Designing a minibinder against a CheY-like receiver domain

An arginine in a surface loop is the most distinctive residue of this site, which also takes in an acidic patch and hydrophobic side chains on neighboring helices. The target is a CheY-like response regulator receiver domain from Desulfatibacillum, and the binder is a helical miniprotein of 65 residues. Every structure and binding outcome here comes from computational prediction, not measurement.

Target sequence: MDMPEILIIDDEKEICTIFKMTLERAGYSVRAAQDGDEGIRLLKEKPVDLLIVDIIMPDKDGIETIVETRKNSPHVKIMAVSGGGRISSNEYLRMAKTLGANVTLEKPVTRDVLLSTVKELLG

Starting binder: MSPLERLKQMSREFDEGNGDPLAVLSEVLRYTPATEYDVPDSDWEEAKRVFLSLTDRIIARIAAQ

Predicted structure:
């Protein structure tokens, strides 16, 4: 049985650490990147079953990563996450869904929601 | 140039140009008003309208490809 491979792209190191630890304990193989350029490089190095991506990042945004992934690796499942600010997270999550994300979640994402959503996407 | 003026400029350029919609969206999101310190309160409602209208139009063009 192949262990599912998950890539997390989020510029917040604490989020990456928490998600990675939670998912590894649940039996997934997890890599993390703190910016979009690193994330794209990691996607190319090793096949990914699930991409968890923060939509808004300072350098390379998650929307660009979603579109590139749909184009280049159409079988990869995509979970988009976003917090909000003066622009509601709902607007960013709507963009991600339209562009190919399989599921969208508003931050903060609890451990239970993370685990159940990943299980639903990967089976 | 103010964040509002920048958004309006990008909106005009998008409507007038044939550029790659994804590249434009990425550029718009780099200058996003998501950070509250970048858009004065007096400009906020117009900046929000321009941003959302522009991103909707860009996404529609990407989806049509």

Binder helix 2 lies against target D61, I63 and E64, helix 3 runs past target I87, M95 and L99, and the turn between them meets target R86. Below, residues belong to the binder unless marked as the target's. Each design modifies the current lead, initially the starting binder.

The first design combines D41T and F51I. D41 forms a salt bridge with target R86, and F51 rests on target I87, Y92 and M95. Once these swaps are made, the predicted interaction is severely undermined. No reliable pose emerges, so the lost charge, the lost ring or both could be responsible.

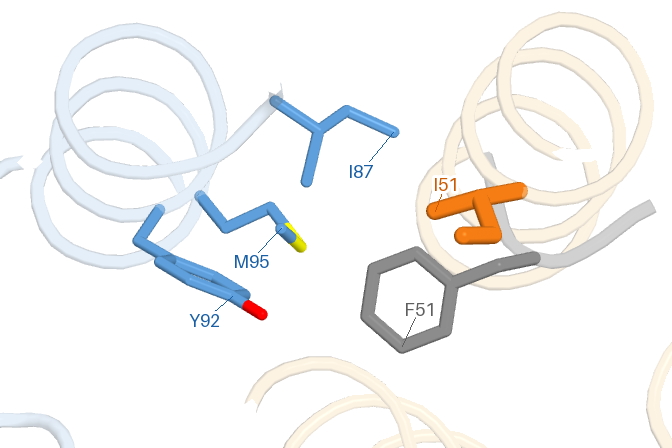
F51I beside target I87, Y92 and M95, with the old side chain gray, the new one orange and target residues blue. In every panel, a dashed line is a polar contact in that particular model; the text goes by what most predictions agree on, which may be fewer bonds.

Next come A23P in helix 2 and A63L in helix 3, replacing alanines with no steady target contact. For this pair, the computed verdict is favorable. P23 stays off the target, while L63 grazes target T98 and L99, and I59 leaves target T98. Leucine may extend the hydrophobic face, though neither swap is tested alone. Both carry forward in the current lead.

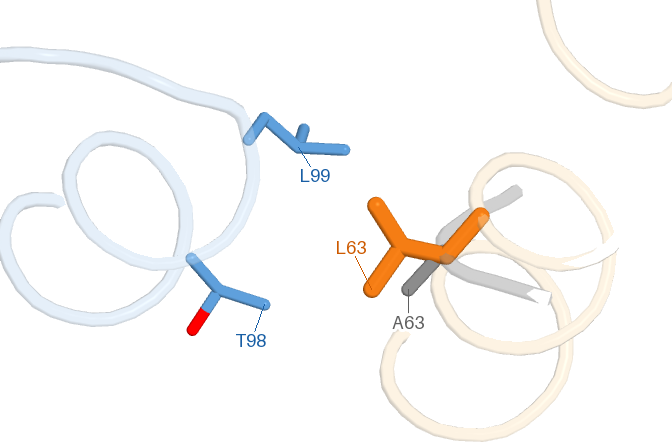
A63L beside target T98 and L99.

T35V changes a helix 2 threonine that has no regular partner. With it, the binder is predicted to grip about the same. Valine only brushes target I87, and contacts elsewhere are both gained and lost. The swap is not kept.

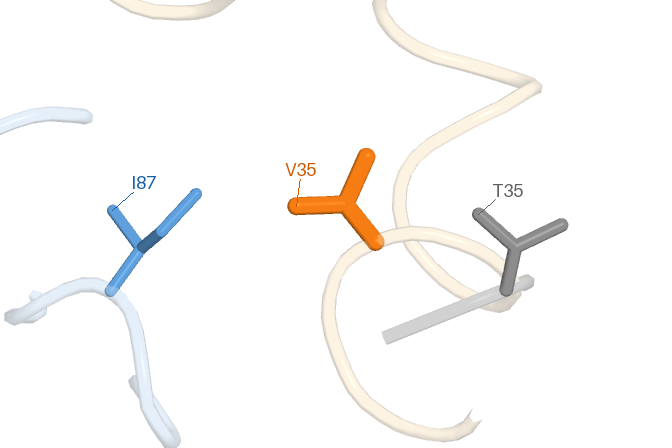
T35V near target I87, with the old binder laid onto the new pose.

S26D and L29Y both alter helix 2, where S26 hydrogen-bonds to target D61 and E64, and L29 touches target I63 and Y92. Once they are made, the modelled interaction is greatly weakened, and the binder cannot be placed with confidence. Aspartate may repel the target's acids, and tyrosine may be too bulky.

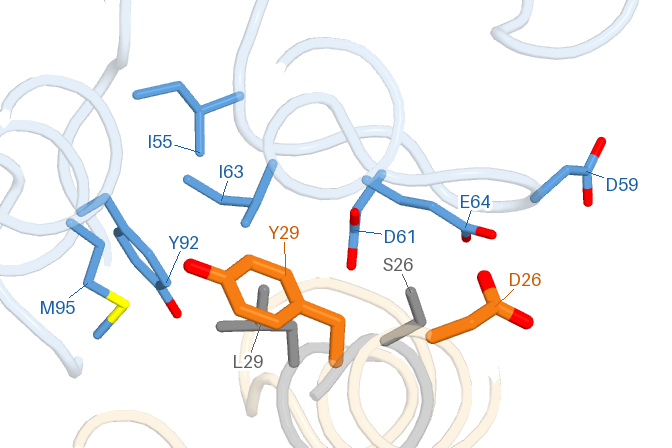
L29Y and S26D among target D61, I63, E64 and Y92.

S26R replaces the same serine, while F51I removes the ring lying on target I87, Y92 and M95. Looking at this pair, the predicted verdict is unfavorable. R26 forms a salt bridge with target E64 but approaches the like charge of target K60, and I51 holds no steady contact. Repulsion and lost packing are both plausible causes.

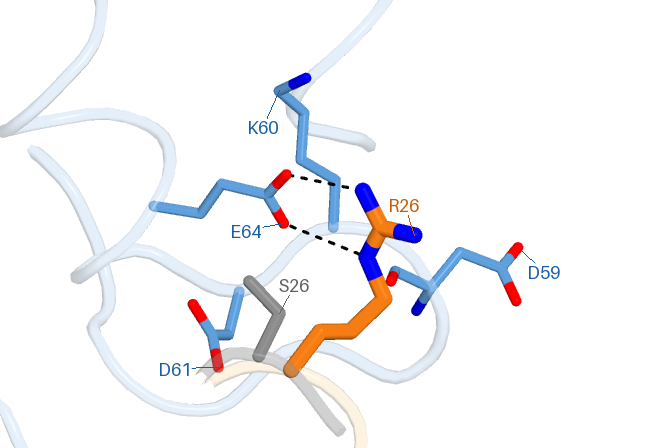
S26R beside target D59, K60, D61 and E64.

S26P also removes the hydroxyl serving target D61 and E64, and comes with T55V, at a threonine touching target M95. With these swaps, the binder is expected to grip worse. P26 leans on target E64 and V55 keeps target M95, but L29 and F51 each lose some packing. Proline may distort helix 2 here, although valine could share the blame.

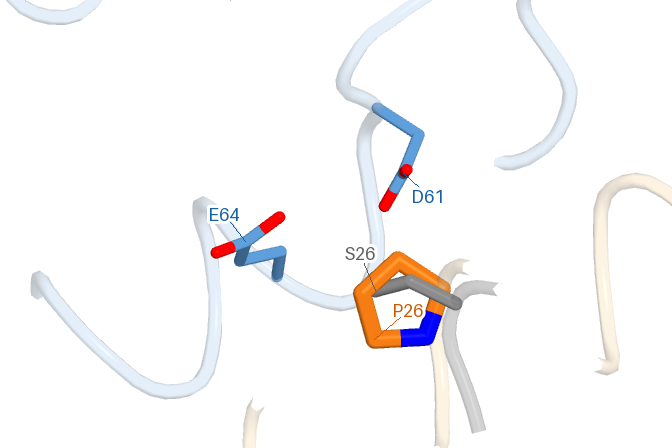
S26P beside target D61 and E64.

E36T shortens a glutamate that lies against target R86 and shares backbone hydrogen bonds with it. Once it is made, the predicted interaction is preserved as in the current lead. T36 still bonds to that arginine through its backbone, suggesting that the glutamate side chain is dispensable. The lead keeps E36.

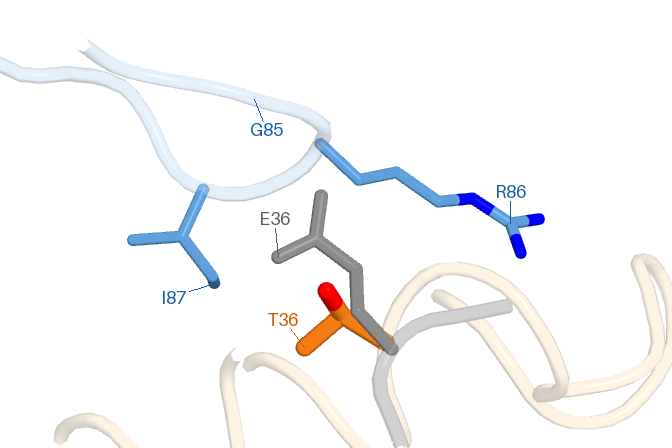
E36T beside target G85, R86 and I87.

V39D changes the loop valine whose backbone hydrogen-bonds to target R86. Here the computed verdict is strongly unfavorable. The pose shifts, D39 has no lasting contact, and D41 and W44 both release the arginine. Valine probably helps shape the loop, a job that an acid cannot do merely by being near a positive charge.

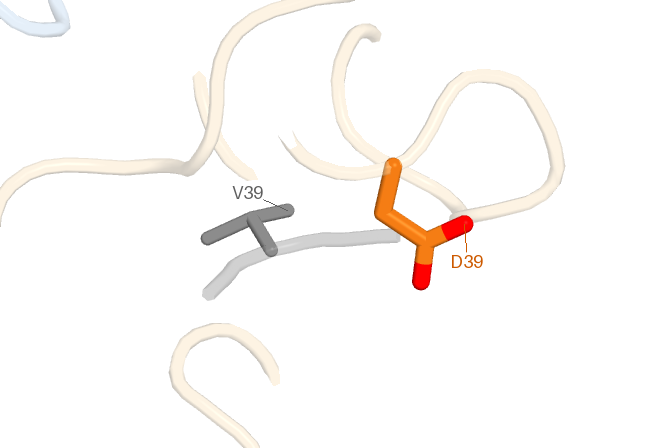
V39D, with the old binder laid onto the new pose and no target residue close enough to draw.

E36V and V39A together change residues whose backbones hold target R86. With them, the binder is predicted to grip far worse. Neither new residue stays in contact, and K48 leaves target I87. Either swap could disturb the geometry of the turn, since side chains influence where a backbone sits.

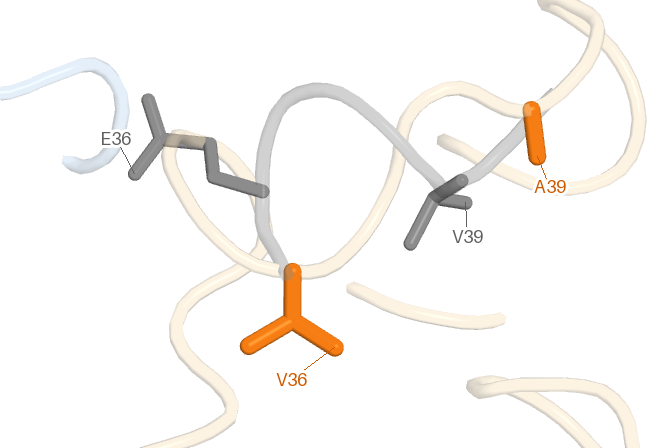
E36V and V39A, with the old binder laid onto the new pose and no target residue close enough to draw.

I59K replaces a helix 3 isoleucine nestled against target M95 and L99. Once it is made, the modelled interaction is severely undermined. No dependable pose remains to inspect, but burying a charge against these nonpolar residues is likely to be costly.

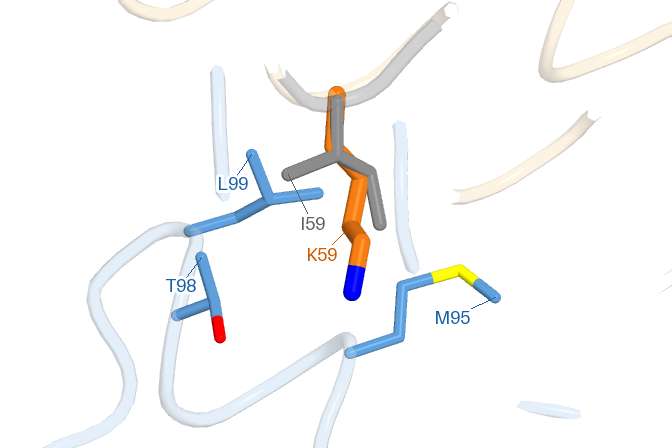
I59K beside target M95, T98 and L99.

I59V trims that same isoleucine by one carbon. Looking at this swap, the predicted verdict is neutral. Valine keeps target M95 and L99 and adds target T98, so a slightly smaller branched hydrophobe appears sufficient. The current lead retains I59.

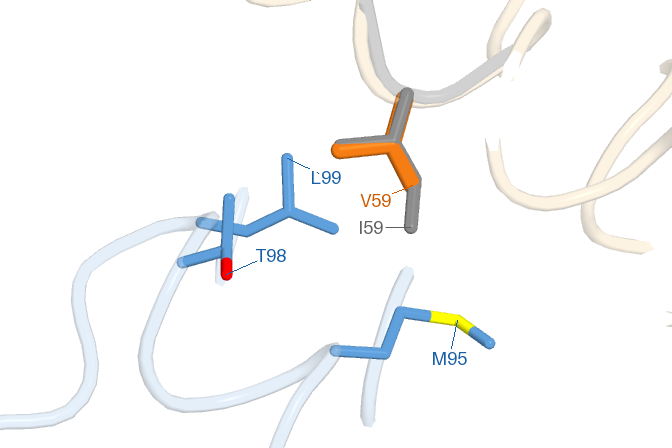
I59V beside target M95, T98 and L99.

L25T changes the helix 2 leucine that meets target I63. With it, the binder is expected to grip much worse. Threonine still touches the same residue, so the contacts do not explain the drop. A shorter, polar side chain with less liking for helices may support this face poorly.

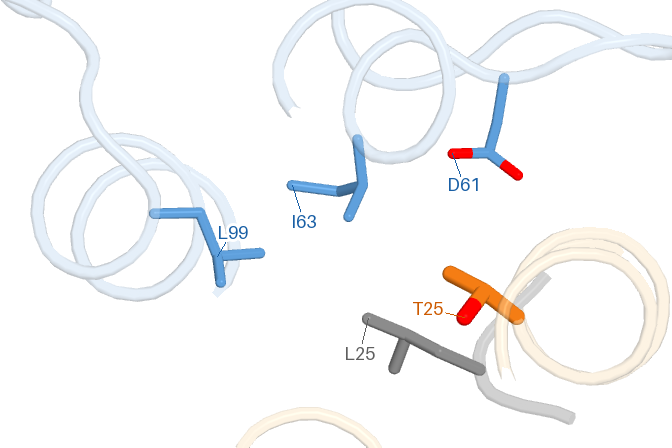
L25T beside target D61, I63 and L99.

S26A and I59R alter the serine bonded to target D61 and E64 and the isoleucine on target M95 and L99. Once both are made, the computed interaction is greatly weakened. A26 just skims target K60, while R59 lies against target T98 and the similarly charged target R94. Arginine's effect is not isolated, but the result echoes that of lysine at this position.

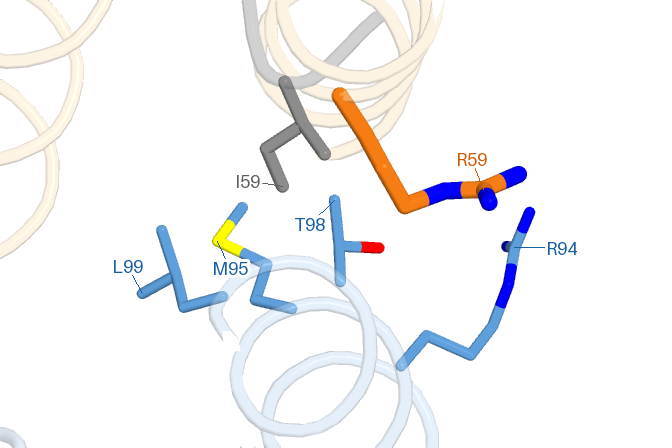
I59R beside target R94, M95, T98 and L99.

W44D replaces the helix 3 tryptophan covering target R86 and I87. For this swap, the predicted verdict is strongly unfavorable. D44 gains a salt bridge to the arginine, but D41 loses its own. The binder apparently gives up a broad packing surface only to trade one ion pair for another.

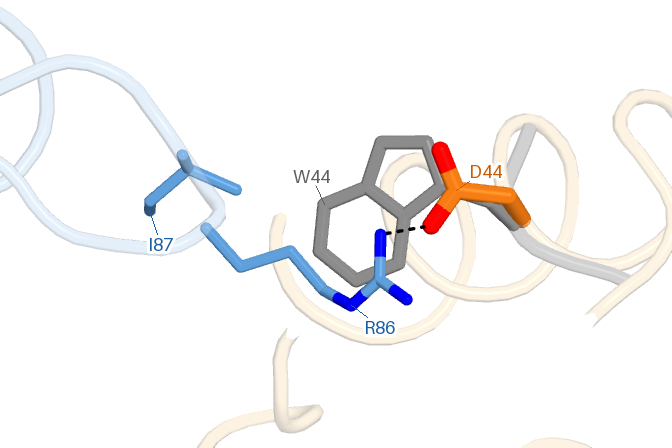
W44D beside target R86 and I87.

W44F puts a smaller aromatic ring in place of that tryptophan. With it, the modelled binder grips worse, though the loss is milder than with aspartate. Phenylalanine still meets target R86 and I87 while contacts along helix 2 rearrange. Both aromatic character and ring size seem to matter.

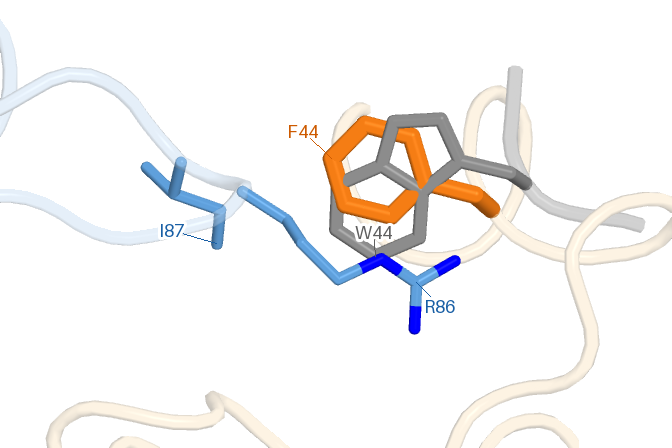
W44F beside target R86 and I87.

D56P and I59A change an aspartate paired with target R94 and the isoleucine on target M95 and L99. Once they are made, the predicted interaction is badly undermined. P56 has no steady partner, and A59 reaches only target L99. The lost salt bridge, proline strain in helix 3 and thinner packing may all contribute.

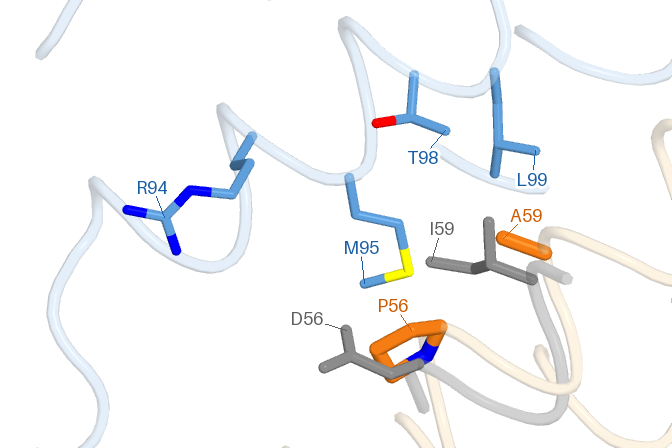
I59A and D56P beside target R94, M95, T98 and L99.

L22Y enlarges a helix 2 leucine lying on target E64 and V67. Looking at this swap, the computed verdict is heavily unfavorable. Tyrosine now touches target V67 and K71, while S26, L29 and K48 each lose contact with a partner. The larger ring may nudge the binder out of register.

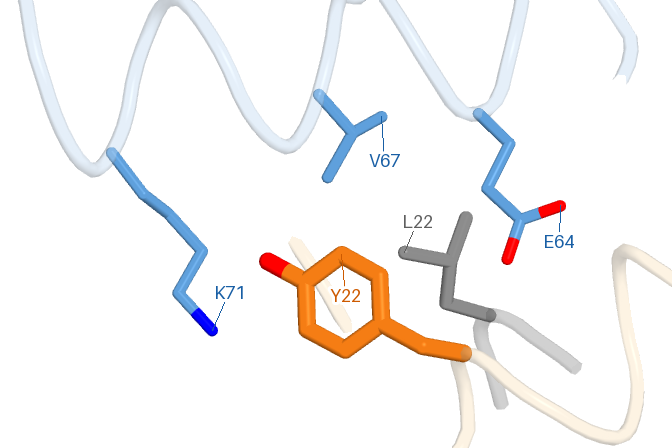
L22Y beside target E64, V67 and K71.

S26G removes the side chain that hydrogen-bonds to target D61 and E64. With it, the binder is predicted to grip far better. Glycine scarcely meets target D61, but farther along, E36 bonds to the backbone of target I87, and Y37 settles on target G85 and bonds to the backbone of target R86. The extra room may let helix 2 seat more snugly. Earlier replacements here all had side chains and came with a second swap, so they never established that serine was needed. S26G joins the current lead.

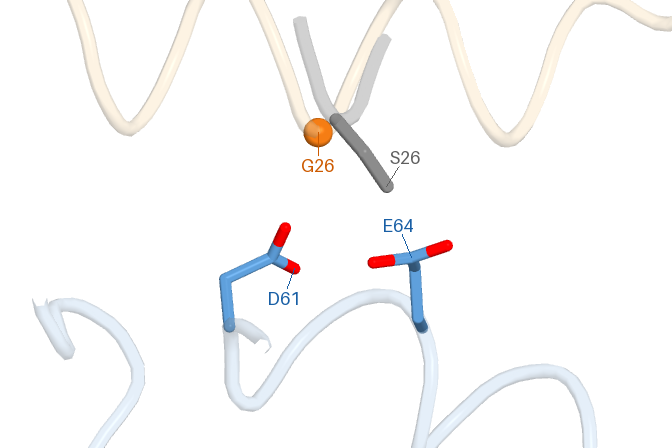
S26G beside target D61 and E64.

L29F, made on this new lead, replaces the leucine against target I63 and Y92. Once it is made, the modelled interaction is sharply weakened. Phenylalanine keeps those partners and adds target I55, I56 and M95, but R30 loses its hold on target P58 and D59. The ring probably crowds its surroundings, which would also fit the design containing L29Y.

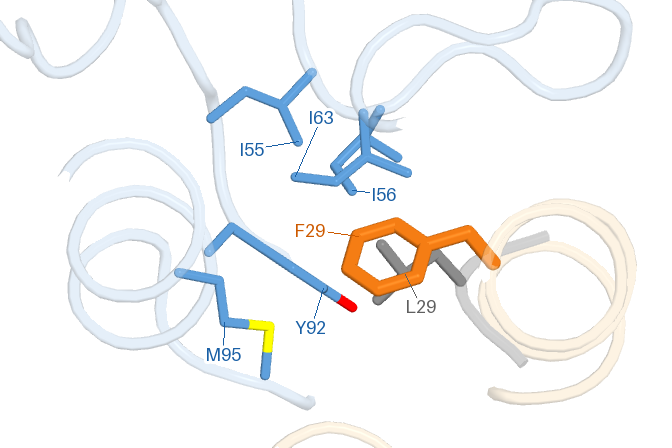
L29F among target I55, I56, I63, Y92 and M95.

The best design overall carries A23P, S26G and A63L. It has a confidently modelled interface and is predicted to bind far better than the start.

Final binder: MSPLERLKQMSREFDEGNGDPLPVLGEVLRYTPATEYDVPDSDWEEAKRVFLSLTDRIIARILAQ

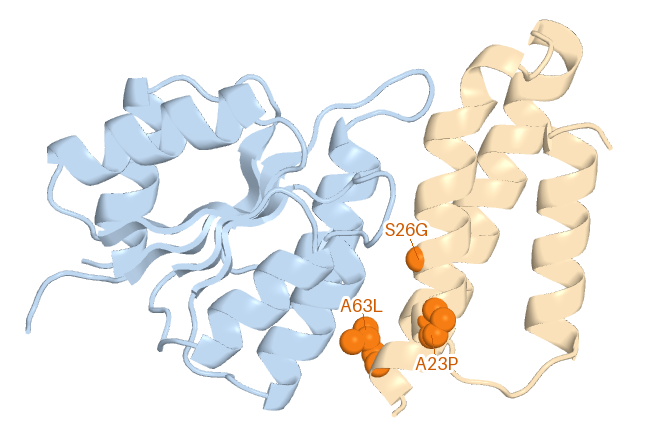
The final complex, with the target pale blue, the binder pale orange and side chains that differ from the start as orange spheres.

Around target R86, the predictions favor backbone hydrogen bonds from binder positions 36 and 39, with valine at 39 and tryptophan at 44. Position 36 accepts threonine as well as glutamate. D41 supplies a salt bridge and F51 covers target I87, Y92 and M95, although neither is tested alone. Against target M95 and L99, they favor isoleucine or valine at 59, with I62 and L63 extending the nonpolar face.

On helix 2, the predictions favor leucines at 22, 25 and 29 and glycine at 26, with R30 pairing with target D61 and E64. They argue against aromatic rings at 22 or 29, threonine at 25, aspartate at 39 or 44, and positive charge at 59.